# Mutating an antibody Fv against ribosomal protein uL14

The starting design is an antibody Fv with no reliably predicted position on its target, the large ribosomal subunit protein uL14 from Elusimicrobium minutum.

Target sequence: MIQLRSIINVADNSGARKVQCFKVRGGHHRDIATLGDVIMCSVRDAIPTSSIKKGDVVRAVVVRVAREKRRKDGSYIRFDENAVCIINENGEPKGTRVFGPIARELRDKNFLKIISLAPEVI

Starting design: VH: QVQLVQSGAEVKKPGASVKVSCKASGYTFKDYDLHWVRQAPGQGLEWMGRIKPSNGDTKYAPRLQDRVTMTRDTSTSTVYMELSSLRSEDTAVYYCARYEIIDQEEYYWGQGTTVTVSS VL: DVVMTQSPLSLPVTLGQPASISCKSSQSLVLSDGFINLNWFQQRPGQSPRRLIYEGSNRDSGVPDRFSGSGSGTDFTLKISRVEAEDVGVYYCMQGLNGQWTFGQGTRLEIK

This is the structural model for those sequences.
């Protein structure tokens, strides 16, 4: 689970490397985000030549969580890290590549472009 | 608890400029875009533009882009909208608004600032 | 630029009767993740605009259930199942693709 103020790795080639969550979309008083949730973040680290700069406010979708999440079939999913992909104002991925595996839950939440850019969906 | 408080009413002559302020409180100022919308008497809502407080980036309505300037002061959590070369048709109520369309949770409008342009 | 067209522009309605307002956009308001970038606002006389509907069909908190939004793509509708006196005002659809807002012209709802 990702809490407010968490620093999270970026799993795409958008130019942002690390972001800090300050808002979870989809509810009054939400302070925890999980797979497929959209969050608002400030950029904590970025590639120096990137159009995305440290301090920028960006939108992101959670693609990996390090803590176990129970699925409806009773199985659990957990990744080695928490990770997000950066999305634009229209909800589309900013990057053209996704690094590492992403959660199947993104397909259920209709992030089909991000799914298509990922090397593996689990 | 989120509040957008605007400066008071203004009366201006044609050709002058007006600068309306919008002071934000109750949230982290840099985190949300602020928009300006105006409404002439008896008319609909017209979007004027928005500013990103985090970096000062602006986007203006094409019809107004040569006359409108938006700025912010992060130390006072205040955005400003300046409209130059005023005409009688610029007589309107001017609103600032915090609204993130993809963040489905919250929206806020300022109380409005009446600007009257008269000879 | 996205153009938003409302009809009718004037809507006199008898109390207790239904009302329907159409909004058409020049391009699809449905994003790649299924998000519908269409909102409905109500403006009562002398007041700031109030959001009624977000994402095309979701009622905002505190909005009576007699208000409903529907539609997809480029065609959207706001319905009031039974008009009450407090519903007098102007109704606007609004879109915000790419961070630019466009309002419809407004529909003035009045009681006959």
């Amino acid at each position: 689970m990702i809490q407010l103020r968490s620093i999270i790795n970026v799993a795409d080639n958008s130019g942002a490397r690390k972001v800090q969550c300050f808002k979870v979309r989809g509810g009054h008083h939400r302070d925890i985000a999980t797979l497929g949730d959209v969050i608002m973040c400030s950029v904590r680290d970025a590639i120096p030549t990137s159009s995305i700069k440290k301090g920028d406010v960006v939108r992101a979708v959670v693609v990996r969580v390090a803590r176990e999440k129970r699925r409806k079939d009773g199985s659990y999913i957990r990744f080695d890290e928490n990770a997000v992909c950066i999305i634009n104002e229209n909800g589309e991925p900013k990057g053209t590549r996704v690094f590492g595996p992403i959660a199947r839950e993104l397909r259920d939440k209709n992030f089909l472009k991000i799914i298509s850019l990922a090397p593996e969906v689990i | 608890q989120v509040q957008l408080v605007q400066s008071g009413a203004e009366v201006k002559k044609p050709g002058a400029s007006v600068k309306v302020s919008c002071k934000a409180s109750g949230y982290t100022f840099k985190d949300y875009d602020l928009h300006w919308v105006r409404q002439a008497p008896g008319q609909g809502l017209e979007w004027m533009g928005r500013i990103k407080p985090s970096n000062g980036d602006t986007k203006y309505a094409p019809r107004l882009q040569d006359r409108v300037t938006m700025t912010r002061d992060t130390s006072t959590s205040t955005v400003y909208m300046e409209l130059s070369s005023l005409r009688s048709e610029d007589t309107a109520v001017y609103y600032c608004a915090r609204y993130e369309i993809i963040d489905q949770e919250e929206y806020y409008w300022g109380q409005g600032t009446t600007v009257t342009v008269s000879s | 630029d996205v153009v938003m067209t409302q009809s009718p522009l004037s809507l006199p309605v008898t109390l207790g009767q239904p009302a329907s307002i159409s909004c058409k956009s020049s391009q699809s308001l449905v994003l790649s993740d299924g998000f519908i970038n269409l909102n409905w606002f109500q403006q009562r006389p002398g007041q700031s605009p109030r959001r009624l509907i977000y994402e095309g069909s979701n009622r905002d908190s505190g909005v009576p259930d007699r208000f409903s939004g529907s539609g997809s793509g480029t065609d959207f509708t706001l319905k009031i199942s039974r008009v009450e006196a407090e519903d007098v005002g102007v109704y606007y659809c609004m879109q915000g693709l790419n961070g630019q807002w466009t309002f419809g012209q407004g529909t003035r709802l009045e009681i006959k």

Every structure and outcome here reflects a computed prediction of the interface, not a laboratory measurement. Residues are numbered sequentially along each chain, not by an antibody scheme. Each mutant is built on and compared with the working design, the best one so far.

## 1. Light-chain L97I

Light-chain L97, in CDR-L3, has no assignable contacts in the unsettled starting complex. With isoleucine there, the mutant scores about level with the working design and is not kept. The new residue only grazes target N90, and swapping hydrophobic isomers probably changes little.

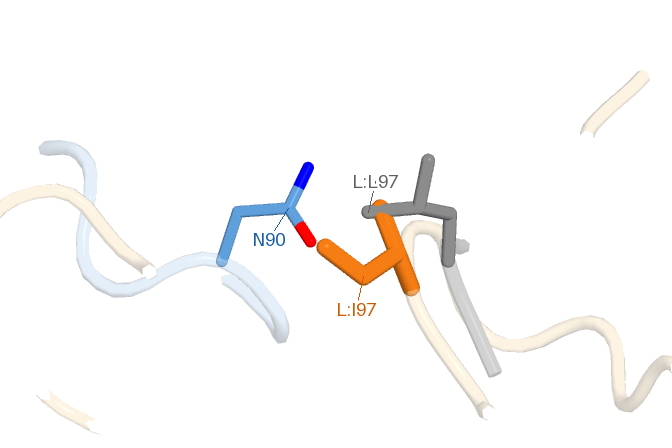
Light-chain L97I with target N90, showing the old side chain in gray, the new one in orange and the target in blue. In every panel, a dashed line is a polar contact in that particular model; some don't hold up in repeat predictions, and the text doesn't count them.

## 2. Heavy-chain I102Q

Glutamine replaces heavy-chain I102 in CDR-H3, whose partners are likewise undefined. The mutant scores below the working design. Its placement stays uncertain, so no contact explains the drop, though lost hydrophobicity may matter.

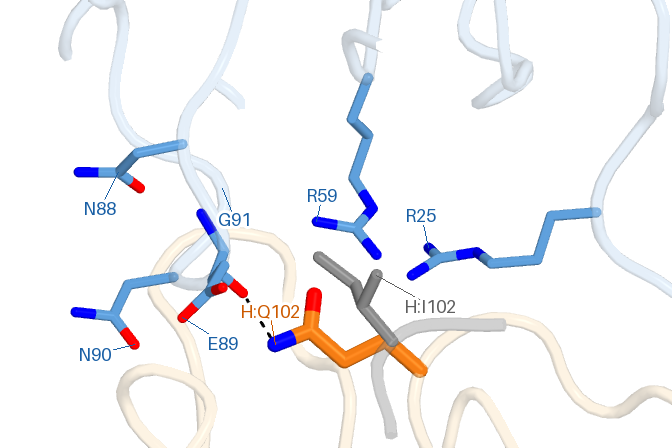
Heavy-chain I102Q with target R25, R59 and N88 through G91.

## 3. Heavy-chain D31P

Heavy-chain D31, a CDR-H1 residue with no established contacts, becomes proline. This scores below the working design. The Fv still finds no dependable position, and proline may restrict the loop unhelpfully.

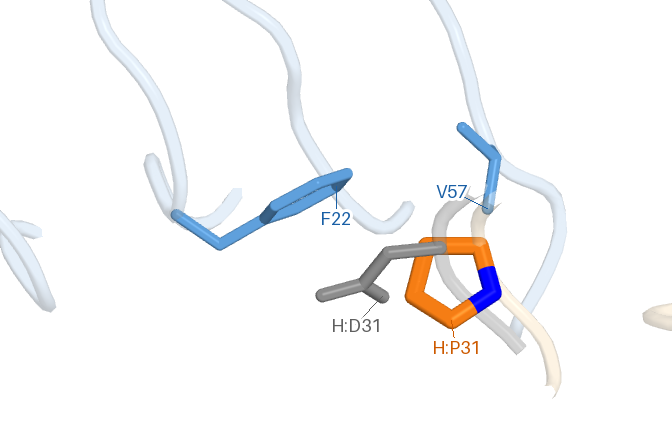
Heavy-chain D31P with target F22 and V57.

## 4. Light-chain L31Y

In CDR-L1, light-chain L31, also without known partners, gives way to the larger, aromatic tyrosine. The result scores below the working design. With the complex still unresolved, the cause is unclear.

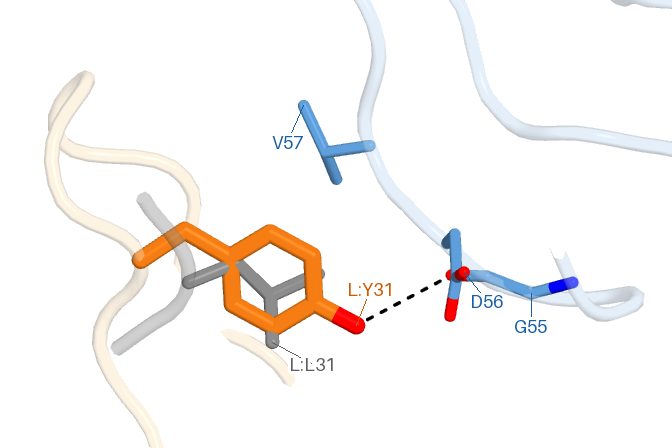
Light-chain L31Y with target G55, D56 and V57, the old binder laid onto the new pose.

## 5. Light-chain F35H

Light-chain F35, another CDR-L1 residue without defined contacts, becomes histidine. The mutant scores far above the starting design and becomes the working design.

The Fv now has a credible position, with light-chain H35 resting against R25 in a target loop. A smaller, polar ring plausibly suits this charged neighborhood better than phenylalanine does. The heavy chain, meanwhile, covers the target's strand residues F22, V38, M40 and R59.

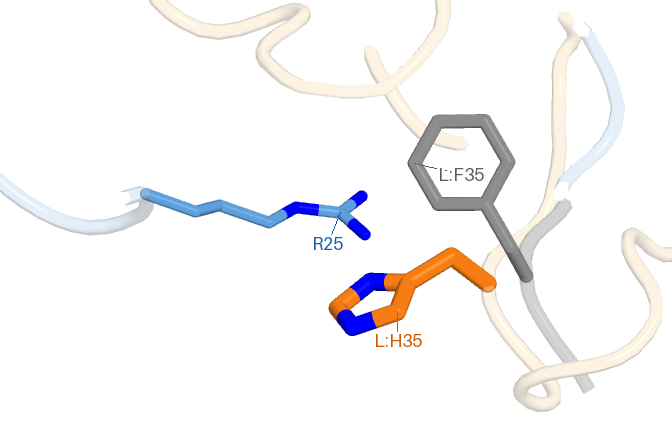
Light-chain F35H with target R25.

## 6. Light-chain E55M

Light-chain E55 in CDR-L2 forms a salt bridge with target R25. Changed to neutral methionine, it gives a mutant that scores below the working design.

Methionine only brushes target R25. New salt bridges form elsewhere, to target R59 and E89, but heavy-chain Y32, I101 and I102 lose their packing on target F22, E89 and V38, respectively. This wider rearrangement may matter more than the missing charge pair itself.

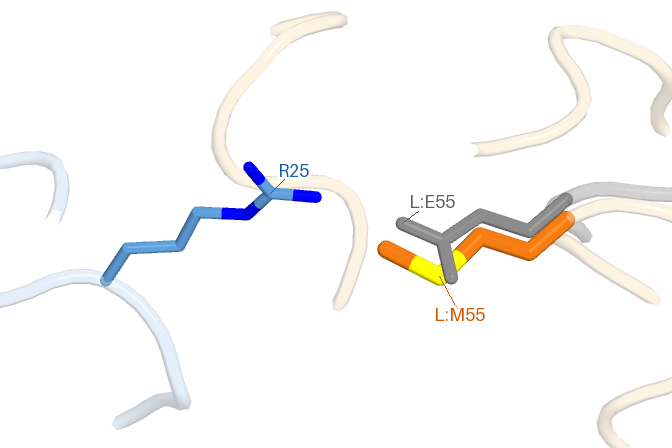
Light-chain E55M with target R25.

## 7. Heavy-chain I102F

Heavy-chain I102 now lies against target V38 and R59, and its backbone hydrogen-bonds to target R25. Phenylalanine here scores about the same, so isoleucine stays.

The ring reaches target R25, V38, R59 and E89, and heavy-chain E105 picks up target G27 and H28. Among the losses are backbone hydrogen bonds to target R25 and E89 and the light-chain E55 salt bridge. The site seems to accept a larger hydrophobic group, with gains and losses roughly cancelling.

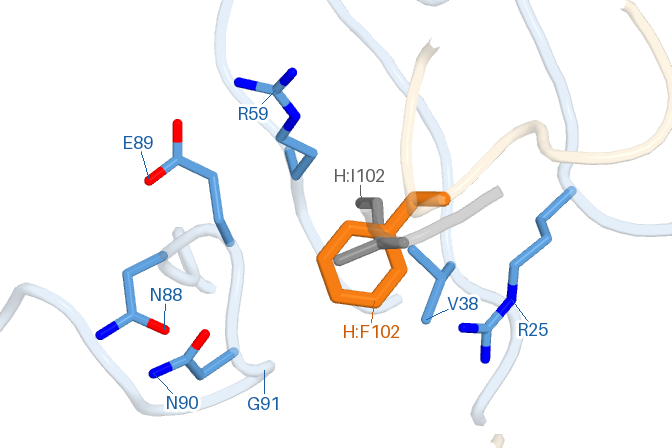
Heavy-chain I102F with target R25, V38, R59 and N88 through G91.

## 8. Heavy-chain D31Y

Tyrosine replaces heavy-chain D31, which now touches target F22. The mutant scores on a par with the working design and is set aside.

Tyrosine also meets target F22, but the Fv shifts. CDR-H2 gains contact with target D56 and V57, while heavy-chain Y32 leaves target F22 and M40. One patch is apparently traded for another of similar value.

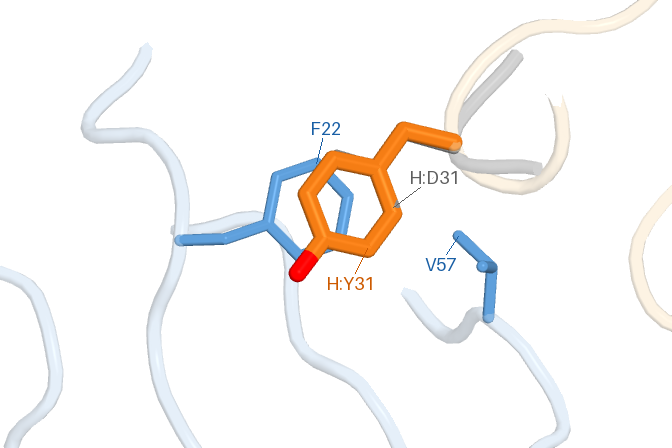
Heavy-chain D31Y with target F22 and V57.

## 9. Heavy-chain I102Q

Glutamine returns, now alongside light-chain H35, replacing the isoleucine that contacts target R25, V38 and R59. Again it scores below the working design.

The glutamine hydrogen-bonds to target R25 but gives up the packing on V38 and R59. The Fv moves, and heavy-chain Y32 comes off target F22 and M40. A polar bond seems a poor substitute for nonpolar contact here.

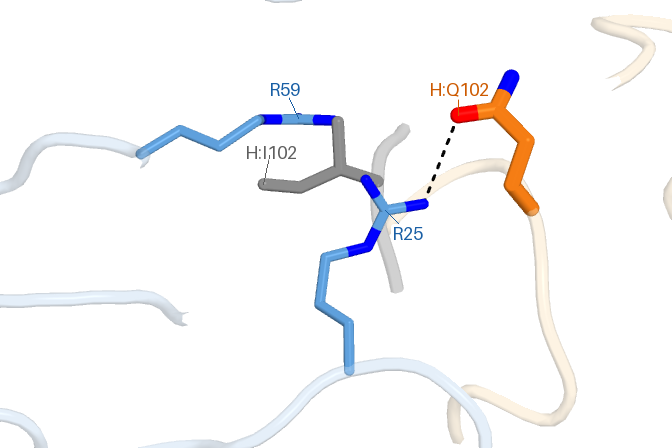
Heavy-chain I102Q with target R25 and R59, the old binder laid onto the new pose.

## 10. Heavy-chain D31F+Y32V+E100L

Heavy-chain D31 touches target F22, and its neighbor Y32 covers target F22 and M40. In CDR-H3, heavy-chain E100 lies against target M40 and forms a salt bridge with target R59. Changing them to phenylalanine, valine and leucine gives a mutant that scores far below the working design.

No reliable placement remains. Losing the tyrosine ring or the charge facing target R59 could be responsible, but the three effects cannot be separated.

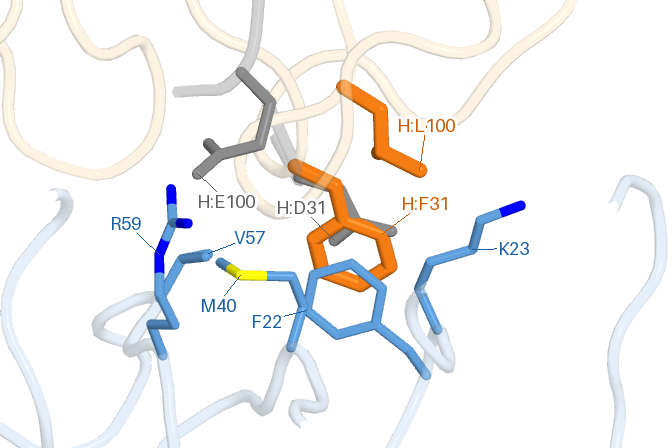
Heavy-chain D31F+E100L with target F22, K23, M40, V57 and R59.

## 11. Heavy-chain I102D

Aspartate replaces heavy-chain I102, putting a negative charge at a position that contacts target R25, V38 and R59. This mutant scores far below the working design.

The prediction no longer settles on a complex. Despite the nearby arginines, the position appears to need nonpolar bulk, and a short carboxylate is costly to bury.

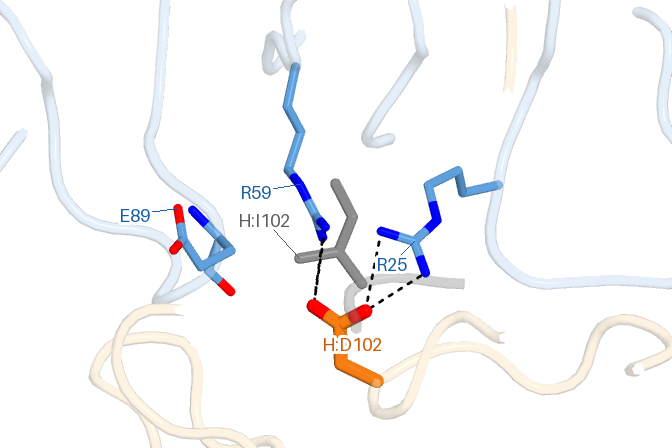
Heavy-chain I102D with target R25, R59 and E89, the old binder laid onto the new pose.

## 12. Heavy-chain Y32V+D103E + light-chain N98Q

Heavy-chain Y32 sits on target F22 and M40, heavy-chain D103 pairs with target K23, and light-chain N98 in CDR-L3 hydrogen-bonds to target N90. With the first shrunk to valine and the others lengthened by one carbon, the mutant scores far below the working design.

Its position on the target becomes uncertain. Heavy-chain Y32V, shared with mutant 10, is a suspect but is never tested alone. The longer polar side chains could also misalign with their partners.

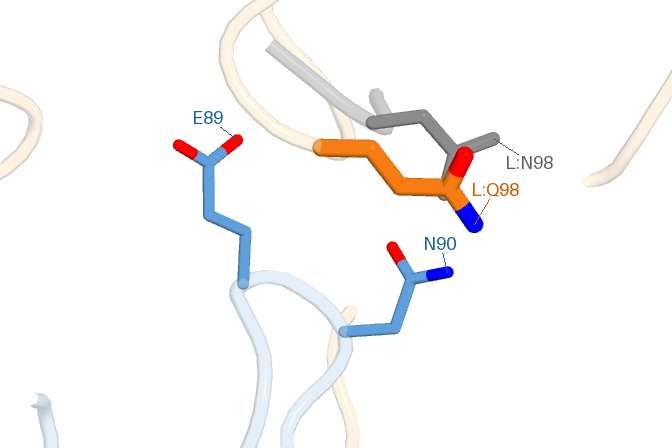
Light-chain N98Q with target E89 and N90.

## 13. Light-chain H35R

Light-chain H35, which leans on target R25, becomes arginine. The two versions score about alike, and histidine is retained.

Arginine keeps the contact with target R25 despite their like charges, although that residue loses its bonds to heavy-chain I102 and light-chain E55. Since histidine and arginine both serve, polarity may count for more than ring shape here.

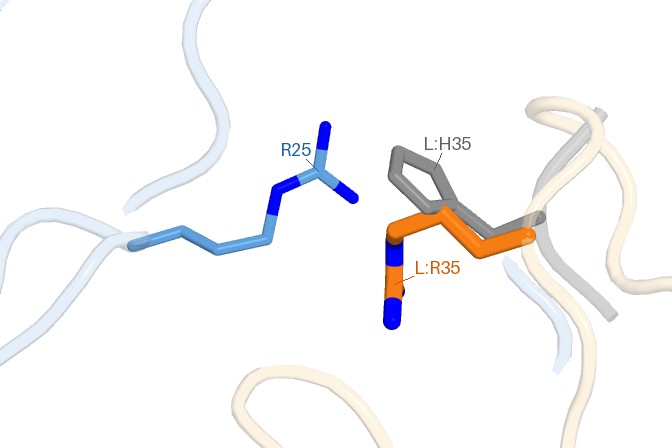
Light-chain H35R with target R25.

## 14. Heavy-chain D31H

Histidine takes the place of heavy-chain D31, beside target F22. Scoring above the working design, this mutant replaces it, with light-chain F35H carried along.

Histidine also rests on target F22, and the light-chain E55 salt bridge to target R25 disappears, so that bridge looks dispensable. A compact ring may suit the target's phenylalanine without the shift seen with tyrosine, though the contacts alone do not explain the gain.

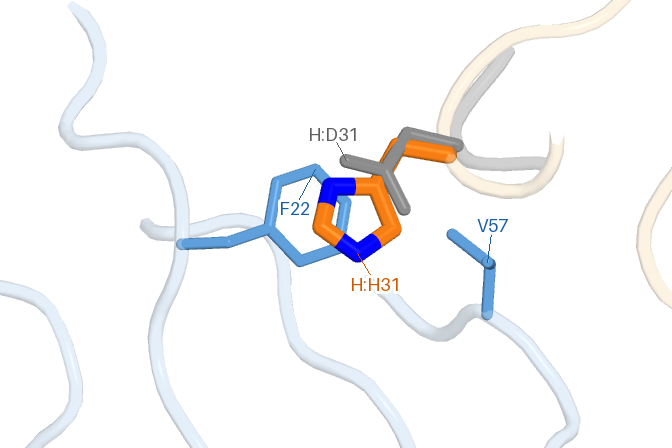
Heavy-chain D31H with target F22 and V57.

## 15. Heavy-chain I101T+I102L + light-chain S32G

Heavy-chain I101 contacts target E89, and heavy-chain I102 contacts target R25, V38 and R59. Light-chain S32 in CDR-L1 hydrogen-bonds to the backbone of target N90. With threonine, leucine and glycine in their places, the mutant scores above the working design, and all three mutations are kept.

Threonine only skims target E89. Leucine preserves the backbone hydrogen bond to target R25 and nestles against target R59, I87, E89 and G91, while glycine keeps the backbone-to-backbone bond with target N90. Heavy-chain D33 gains a salt bridge to target R59, and heavy-chain E106 loses one to target K23. Leucine may fit this surface better, but no single mutation can be credited.

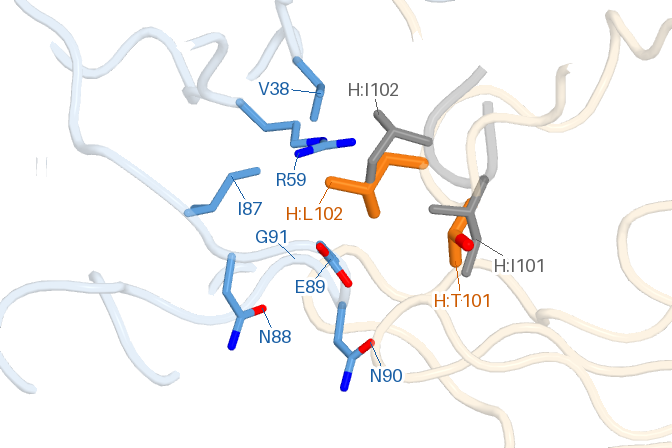
Heavy-chain I101T+I102L with target V38, R59 and I87 through G91.

## The final design and what uL14 favors

Mutant 15 is the best overall, carrying heavy-chain D31H+I101T+I102L and light-chain S32G+F35H. It scores far above the starting design, and its interface is predicted with confidence.

Final design: VH: QVQLVQSGAEVKKPGASVKVSCKASGYTFKHYDLHWVRQAPGQGLEWMGRIKPSNGDTKYAPRLQDRVTMTRDTSTSTVYMELSSLRSEDTAVYYCARYETLDQEEYYWGQGTTVTVSS VL: DVVMTQSPLSLPVTLGQPASISCKSSQSLVLGDGHINLNWFQQRPGQSPRRLIYEGSNRDSGVPDRFSGSGSGTDFTLKISRVEAEDVGVYYCMQGLNGQWTFGQGTRLEIK

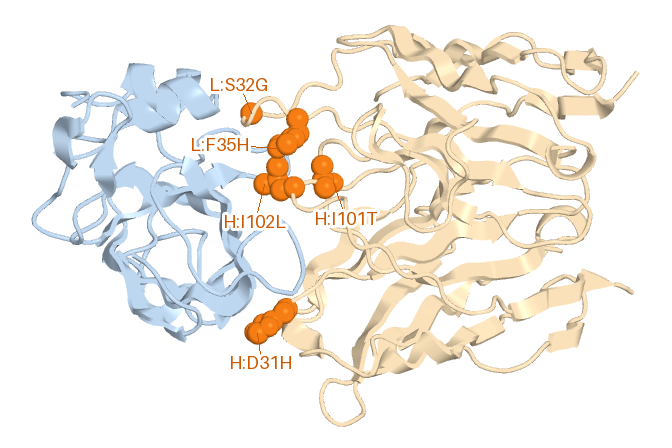
The final complex, with the target pale blue, the binder pale orange and side chains that differ from the start as orange spheres.

The predictions favor rings over target F22 and M40, supplied by heavy-chain H31 and Y32, and a hydrophobic side chain such as leucine at heavy-chain 102, beside target R59 and I87. Near target R25, they prefer histidine or arginine to phenylalanine at light-chain 35.

Charged and polar partners complete the modelled interface, though their individual contributions are untested. Heavy-chain D33 and E100 pair with target R59, heavy-chain D103 with target K23, and light-chain D33 with target R25. Heavy-chain R50 and K52 offer positive charge to target E89, while light-chain G32, N98 and G99 hydrogen-bond to the target's E89–N90 loop.

The predictions disfavor glutamine and especially aspartate at heavy-chain 102, methionine at light-chain 55 and, in the starting background, proline at heavy-chain 31 or tyrosine at light-chain 31. They also weigh heavily against combinations that remove the heavy-chain Y32 ring while altering the acidic residues of CDR-H3.